# Mutating a nanobody against a putative plant ubiquitin

The target was a putative ubiquitin from Mesangiospermae, or possibly one domain of it.

Target sequence: MMLIFIKTMESKVIPLRVKSSDTIDSVKEKIFDKEKYQVNDQRLIFSGKQLDDCQTIANYNIQEKSTIHLILRTIGD

Starting nanobody, numbered sequentially: QVQLVESGGGLVQAGGSLRLSCAASGYTDSIFRMGWFRQAPGKEREGVAAMFLYDGGALYADSVKGRFTISRDKGKNTVYLQMDSLKPEDTATYYCAALVLTDDDELSYQWGQGTQVTVSS

Modelled complex:
Amino acid sequence: MMLIFIKTMESKVIPLRVKSSDTIDSVKEKIFDKEKYQVNDQRLIFSGKQLDDCQTIANYNIQEKSTIHLILRTIGD
Amino acid sequence: QVQLVESGGGLVQAGGSLRLSCAASGYTDSIFRMGWFRQAPGKEREGVAAMFLYDGGALYADSVKGRFTISRDKGKNTVYLQMDSLKPEDTATYYCAALVLTDDDELSYQWGQGTQVTVSS
């Protein structure tokens, strides 16, 4: 388990515990469980790249205490 | 820093069409989303349409779906809003907005100056 940080456009920071083997889709489910942002509305960005749902944390070389940006797919945000 | 230049506003009769454009310049590699908000007198600013620049996905407010289309120039950070079947209720100042990741690692909007759209009955 590693600690990562999800950062939203309002500068909100959401700490998450993840495994390197977790898929990006499963990370979005953890965000939904914690914050109630619908999975289909979530877009995750790391190192300027949009993360693909089928890839793992390890595939992107995301490390302990990394920051991942969350962009919500909603019209008012 | 990103600068936005809007154009295409004006006066049109109900049922008519207008096309707005927004050209972004400056540090445009940091733009993740471009789109349009509008504000009518006495109302809060509301989102109208947005485009995600990485995948070209578009998003629309329910009040404009089927009437407005957001698009972009290939290889440029210019977006367009084609507004068809305009109604008096669409009368507002329209603002281009770009969602950028700043050097301080913050997501924030950069705003255009606004362009007036007036739809007469």

Every structure and binding outcome described here was computed, not measured.

## Round 1: Asp55 to Leu

The binder's Asp55, in CDR2, became Leu. Its contacts were unknown because the starting design had no reliable pose. The mutation was a predicted loss, and the variant's equally uncertain placement offered no explanation.

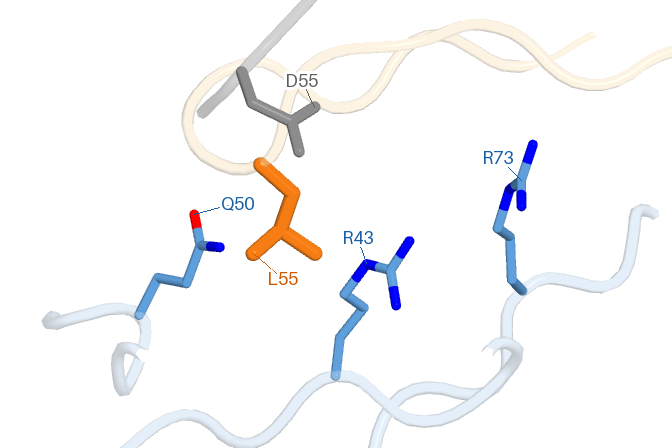
Asp55 to Leu with target Arg43, Gln50 and Arg73; close-ups show old side chains in gray, new ones in orange and target residues in blue. These views use one predicted model apiece and draw its polar contacts as dashes; the text goes by what most predictions agree on, which may be fewer bonds.

## Round 2: Ala58 to Lys and Leu99 to Lys

Lys replaced binder Ala58 in CDR2 and Leu99 in CDR3, neither with known partners. The pair was inferior by the score. Docking remained uncertain, and neither mutation could be blamed individually.

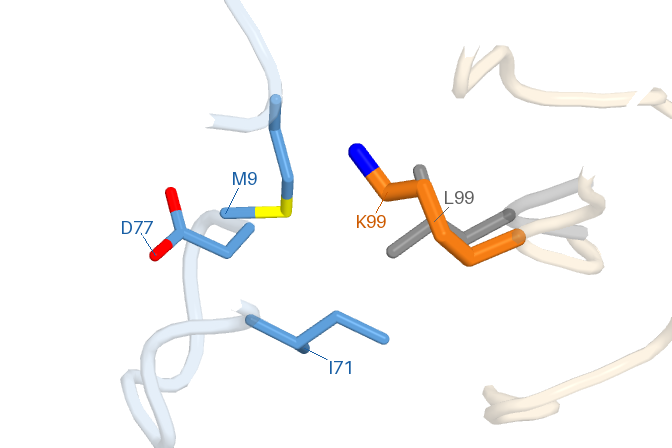
Leu99 to Lys with target Met9, Ile71 and Asp77.

## Round 3: Leu107 to Val

Binder Leu107, a CDR3 residue with no established contacts, was shortened to Val. This was expected to hurt, though no dependable pose emerged to show why.

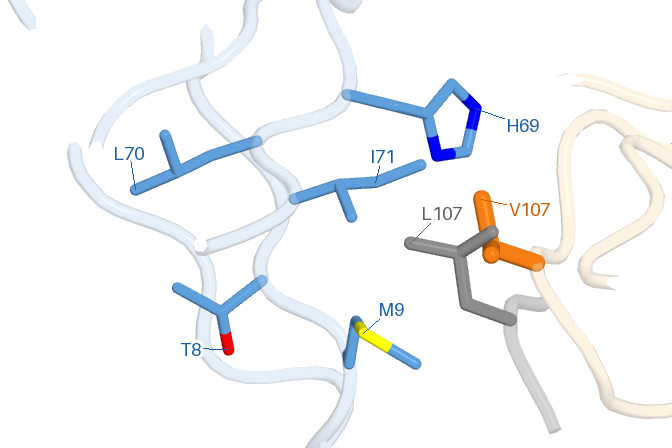
Leu107 to Val with target Met9, His69 and Ile71.

## Round 4: Asp55 to Asn

Binder Asp55, its partners still unknown, became the similarly shaped Asn. The result was a predicted loss, again without a trustworthy pose. Both Leu and Asn removed a negative charge, which may have mattered.

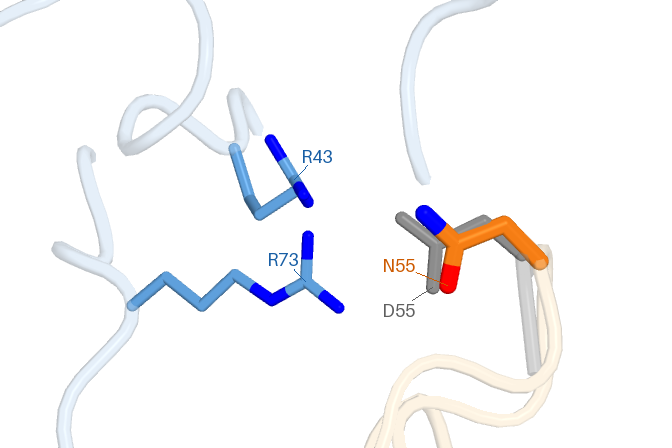
Asp55 to Asn with target Arg43 and Arg73, the old binder laid onto the new pose.

## Round 5: Asp55 to Leu and Tyr109 to Phe

Binder Asp55 to Leu was paired with Tyr109 to Phe in CDR3, where contacts were also unknown. The variant was inferior by the score and its placement unresolved. The starting design remained the running best.

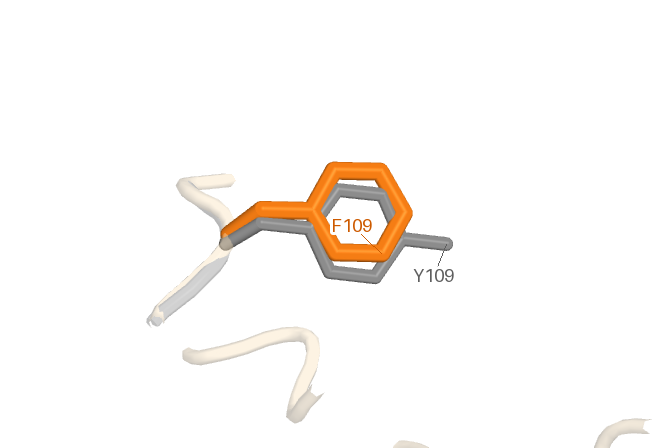
Tyr109 to Phe, the old binder laid onto the new pose, with no target residue near enough to draw.

## Round 6: Gly57 to Asp and Glu106 to Gln

Binder Gly57 in CDR2 became Asp, and Glu106 in CDR3 became Gln. Neither had defined contacts before. Together they brought a large predicted gain and became the running best.

A credible pose appeared, with Asp57 forming salt bridges to target Arg43 and Arg73 and resting against the latter. Gln106 only grazed target Lys7 and Ser11. An acid between two arginines was a plausible anchor, but this round could not separate the mutations.

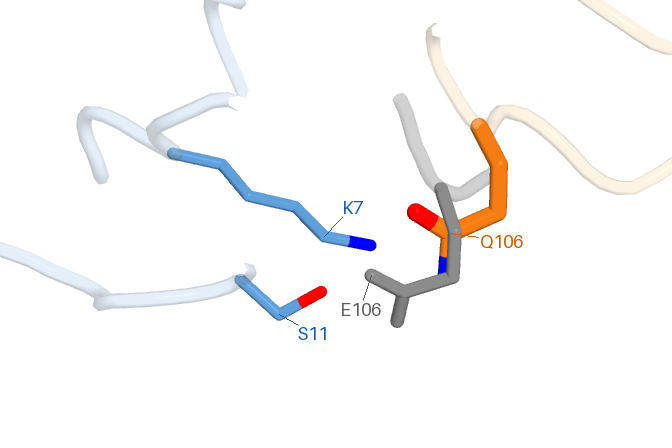
Glu106 to Gln with target Lys7 and Ser11.

## Round 7: Leu59 to Thr

Binder Leu59, in CDR2, lay against Arg73, Thr74 and Ile75 in the target's tail. Replacing it with Thr made little difference to the score and was not kept.

Thr still touched Ile75 and hydrogen-bonded to the Arg73 backbone. Binder Arg33 also gained contacts with Arg73, while binder Asp105 and Tyr109 lost packing against target His69 and Asp77, respectively. These changes may have cancelled out.

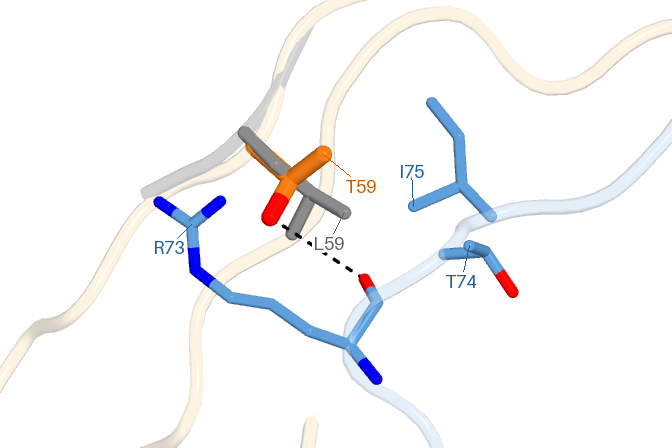
Leu59 to Thr with target Arg73, Thr74 and Ile75.

## Round 8: Asp57 to Asn and Tyr109 to Asp

Binder Asp57, which bridged the target arginines, became Asn. Binder Tyr109, which touched target Asp77 and hydrogen-bonded to its backbone, became Asp. The predicted loss was large, and the pose became unreliable. Neutral Asn could not form salt bridges, and Asp109 might have repelled Asp77, so either could have been responsible.

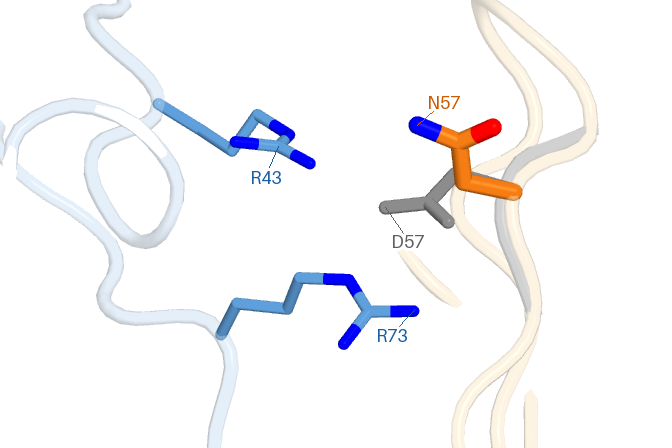
Asp57 to Asn with target Arg43 and Arg73, the variant laid onto the earlier pose.

## Round 9: Phe52 to Ile

Binder Phe52, in CDR2, nestled against target Arg43, Ile71 and Arg73. Its Ile variant was far inferior by the score.

Ile merely brushed target Arg43, Gln50 and Arg73. Binder Leu59 also lost target Ile75, and binder Leu107 lost target Met9. A flat ring probably fitted against the arginines in a way a branched chain could not.

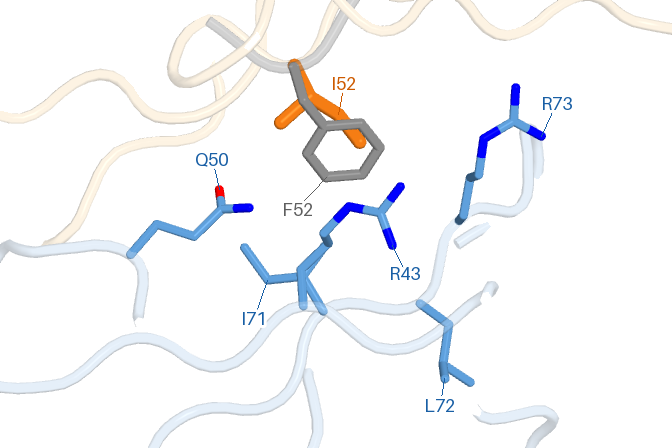
Phe52 to Ile with target Arg43, Gln50, Ile71 and Arg73.

## Round 10: Gln106 to Glu

Binder Gln106, in faint contact with target Lys7 and Ser11, reverted to Glu. The prediction was essentially unchanged, so Gln stayed. Glu formed a salt bridge with Lys7 to no evident benefit. Since this variant retained Asp57, it pointed to that residue as the source of round 6's gain.

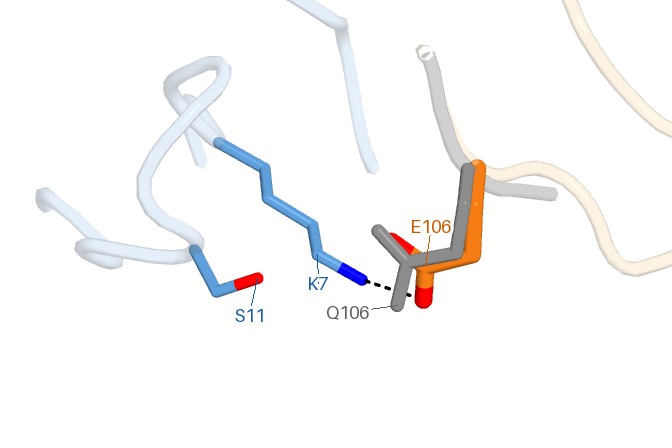
Gln106 to Glu with target Lys7 and Ser11.

## Round 11: Phe32 to Leu

In CDR1, binder Phe32 covered target Ile45, Gly48 and Lys49. Changing it to Leu was expected to hurt. Leu kept Ile45 and reached target Ile71 but gave up Gly48 and Lys49, suggesting that the broader ring covered this patch better.

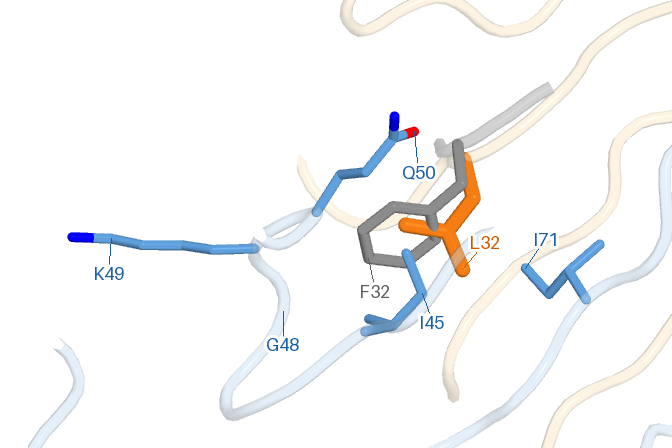
Phe32 to Leu with target Ile45, Gly48, Lys49 and Ile71.

## Round 12: Phe52 to Asp

Asp replaced binder Phe52, the ring against target Arg43, Ile71 and Arg73. A large predicted loss followed. Asp made a salt bridge with Arg43, but the ring's packing vanished, as did binder Leu59's contact with target Ile75. Charge pairing apparently could not substitute for a close fit.

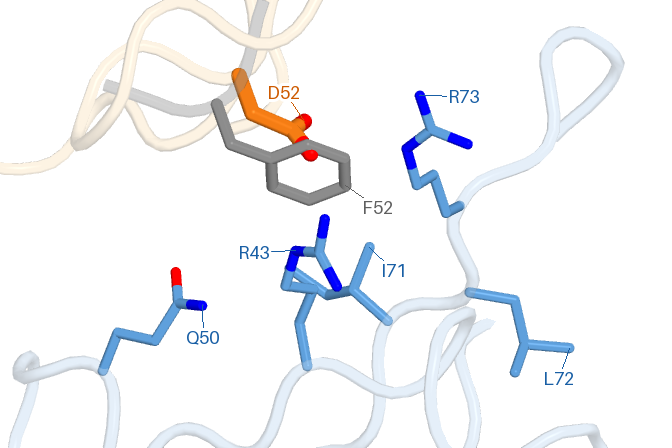
Phe52 to Asp with target Arg43, Ile71 and Arg73.

## Round 13: Ala58 to Asn and Leu99 to Phe

Binder Ala58, whose backbone hydrogen-bonded to target Arg73, became Asn. Binder Leu99, which sat against target Met9 and Ile71, became Phe. The combination was expected to hurt considerably.

Both positions kept their contacts, while binder Leu107 lost Met9. The bulkier Phe may have crowded it, but the contacts explained little and neither mutation was tested alone.

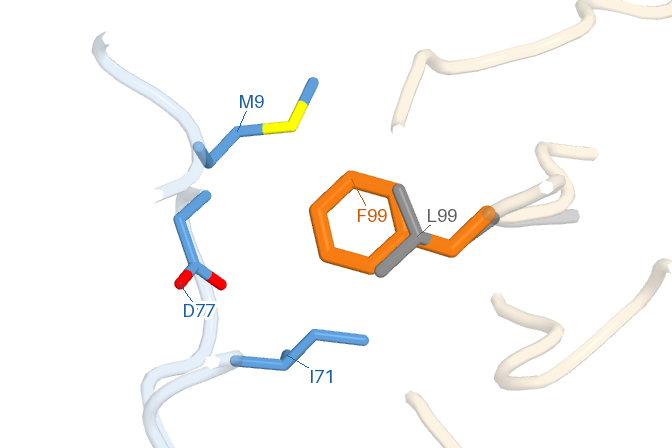
Leu99 to Phe with target Met9, Ile71 and Asp77.

## Round 14: Arg33 to Lys

Binder Arg33, in CDR1, hydrogen-bonded to the backbone of target Thr74. Swapping it for Lys gave a predicted gain and a new running best. Lys preserved that bond, and binder Ala50 now touched target Ile75. The slimmer side chain may have let the tail settle closer.

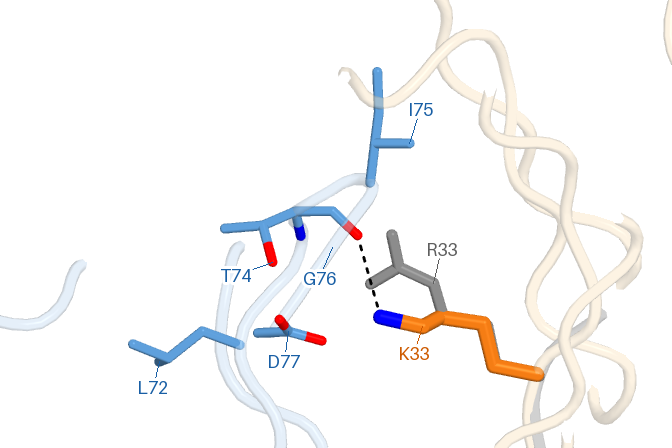
Arg33 to Lys with target Thr74, Ile75 and Gly76.

## Round 15: Leu99 to Gly

Binder Leu99, lying against target Met9 and Ile71, became Gly. The variant was far inferior by the score.

Gly made no lasting contact, and the interface shifted. Binder Phe32 traded target Gly48 for Ile71, and binder Lys33 and Phe37 gained tail contacts. Binder Gln106 lost a hydrogen bond to target Lys7, and binder Leu107 left target His69. Removing the side chain probably left a hydrophobic gap that this rearrangement could not repair.

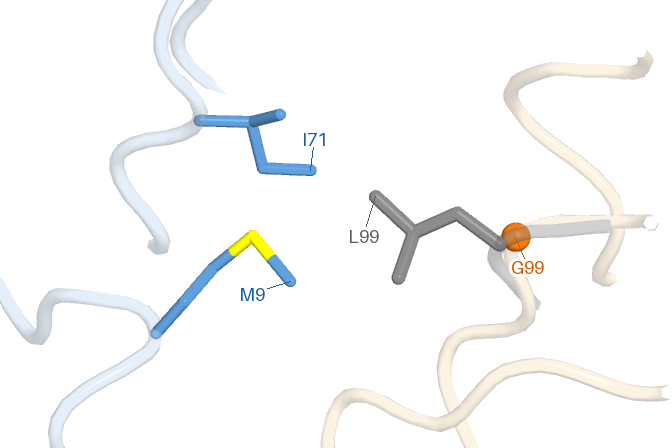
Leu99 to Gly with target Met9 and Ile71.

## Round 16: Leu59 to Glu

Glu replaced binder Leu59 along target Arg73, Thr74 and Ile75. This was a large predicted loss, leaving no dependable pose. Because polar Thr had been tolerated, the likely problem was a charge beside hydrophobic Ile75 and near the binder's own Asp57.

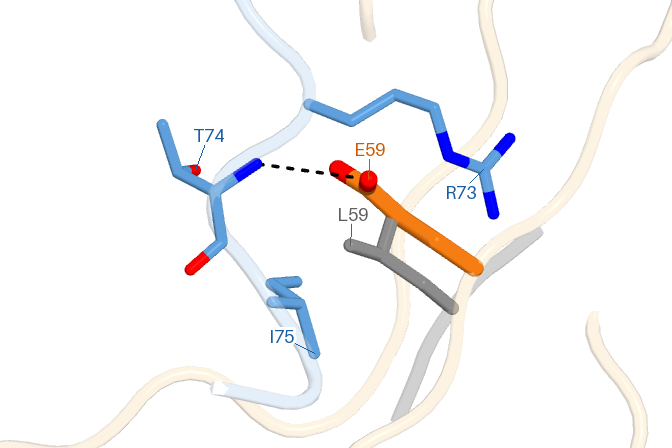
Leu59 to Glu with target Arg73, Thr74 and Ile75.

## Round 17: Phe52 to Ala

Binder Phe52 became Ala, removing the ring that met target Arg43, Ile71 and Arg73. The mutation was expected to hurt badly, and the binder could no longer be placed reliably. A methyl group was presumably too small to fill the site.

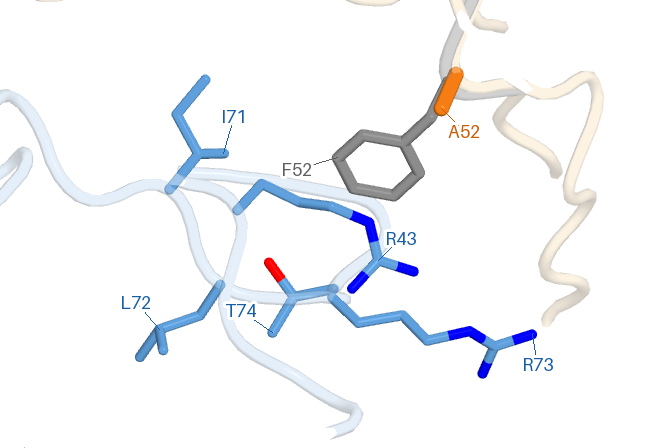
Phe52 to Ala with target Arg43, Ile71 and Arg73, the variant laid onto the earlier pose.

## Round 18: Tyr54 to Arg

Binder Tyr54, in CDR2, leaned on target Gln50. Its Arg variant was superior by the score and became the running best.

Arg kept that packing, hydrogen-bonded to the Gln50 backbone and formed a salt bridge with target Asp52. Its long chain and charged tip likely suited this polar loop better than the ring had.

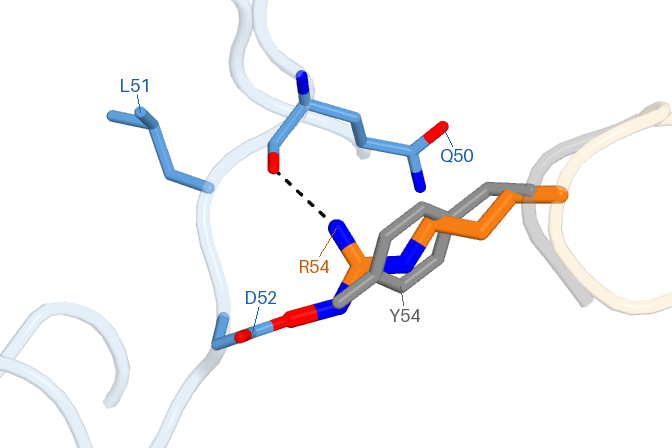
Tyr54 to Arg with target Gln50, Leu51 and Asp52.

## Round 19: Phe52 to Trp

Binder Phe52, still against target Arg43, Ile71 and Arg73, was enlarged to Trp. The result was a predicted loss, milder than those with Ile, Asp or Ala. Trp held both arginines but missed Ile71, suggesting that the site favored an aromatic ring of Phe's size.

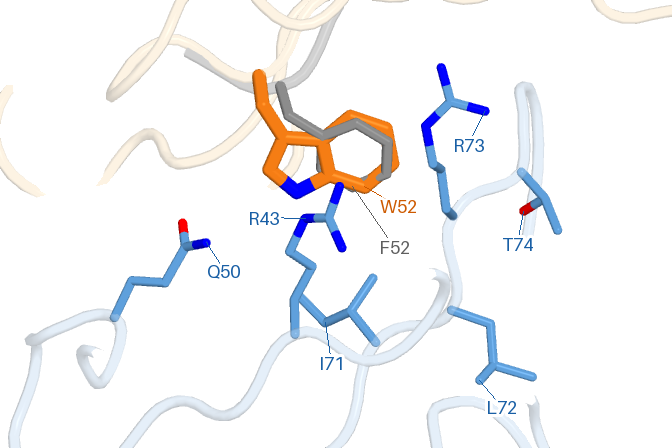
Phe52 to Trp with target Arg43, Ile71 and Arg73.

## The final design

The overall best came from round 18 and carried Arg33 to Lys, Tyr54 to Arg, Gly57 to Asp and Glu106 to Gln. It was far superior to the start by the score, with a confidently predicted interface.

Final sequence: QVQLVESGGGLVQAGGSLRLSCAASGYTDSIFKMGWFRQAPGKEREGVAAMFLRDGDALYADSVKGRFTISRDKGKNTVYLQMDSLKPEDTATYYCAALVLTDDDQLSYQWGQGTQVTVSS

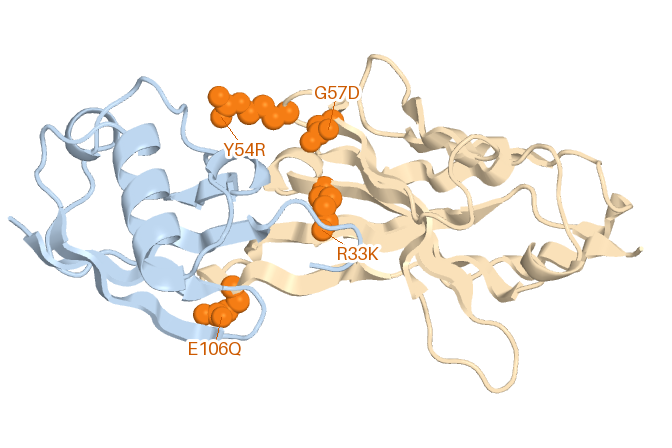
The final complex, with the target pale blue, the binder pale orange and side chains that differ from the start as orange spheres.

## What this target wants from a binder

Around target Arg43 and Arg73, the predictions favored an acid at binder position 57 and Phe at 52, which also reached target Ile71. Nearby, they favored Arg at binder position 54, pairing with target Gln50 and Asp52.

On the target's Met9, Ile45, His69 and Ile71 surface, the modelled interface relied on hydrophobic side chains: binder Phe32, Leu99 and Leu107, with Leu101 against His69. Binder Asp105 hydrogen-bonded to His69, while position 106, near target Lys7, accepted Gln or Glu.

Along the target's tail, the predictions favored Lys at binder position 33 for backbone hydrogen bonds and uncharged Leu or Thr at 59, with binder Phe37, Ala50 and Tyr109 adding packing.

They argued against replacing binder Phe52, shrinking positions 32, 99 or 107, placing Glu at 59 and, with less structural support, neutralizing Asp55. New salt bridges were expected to help where packing was preserved, but did not guarantee a predicted gain.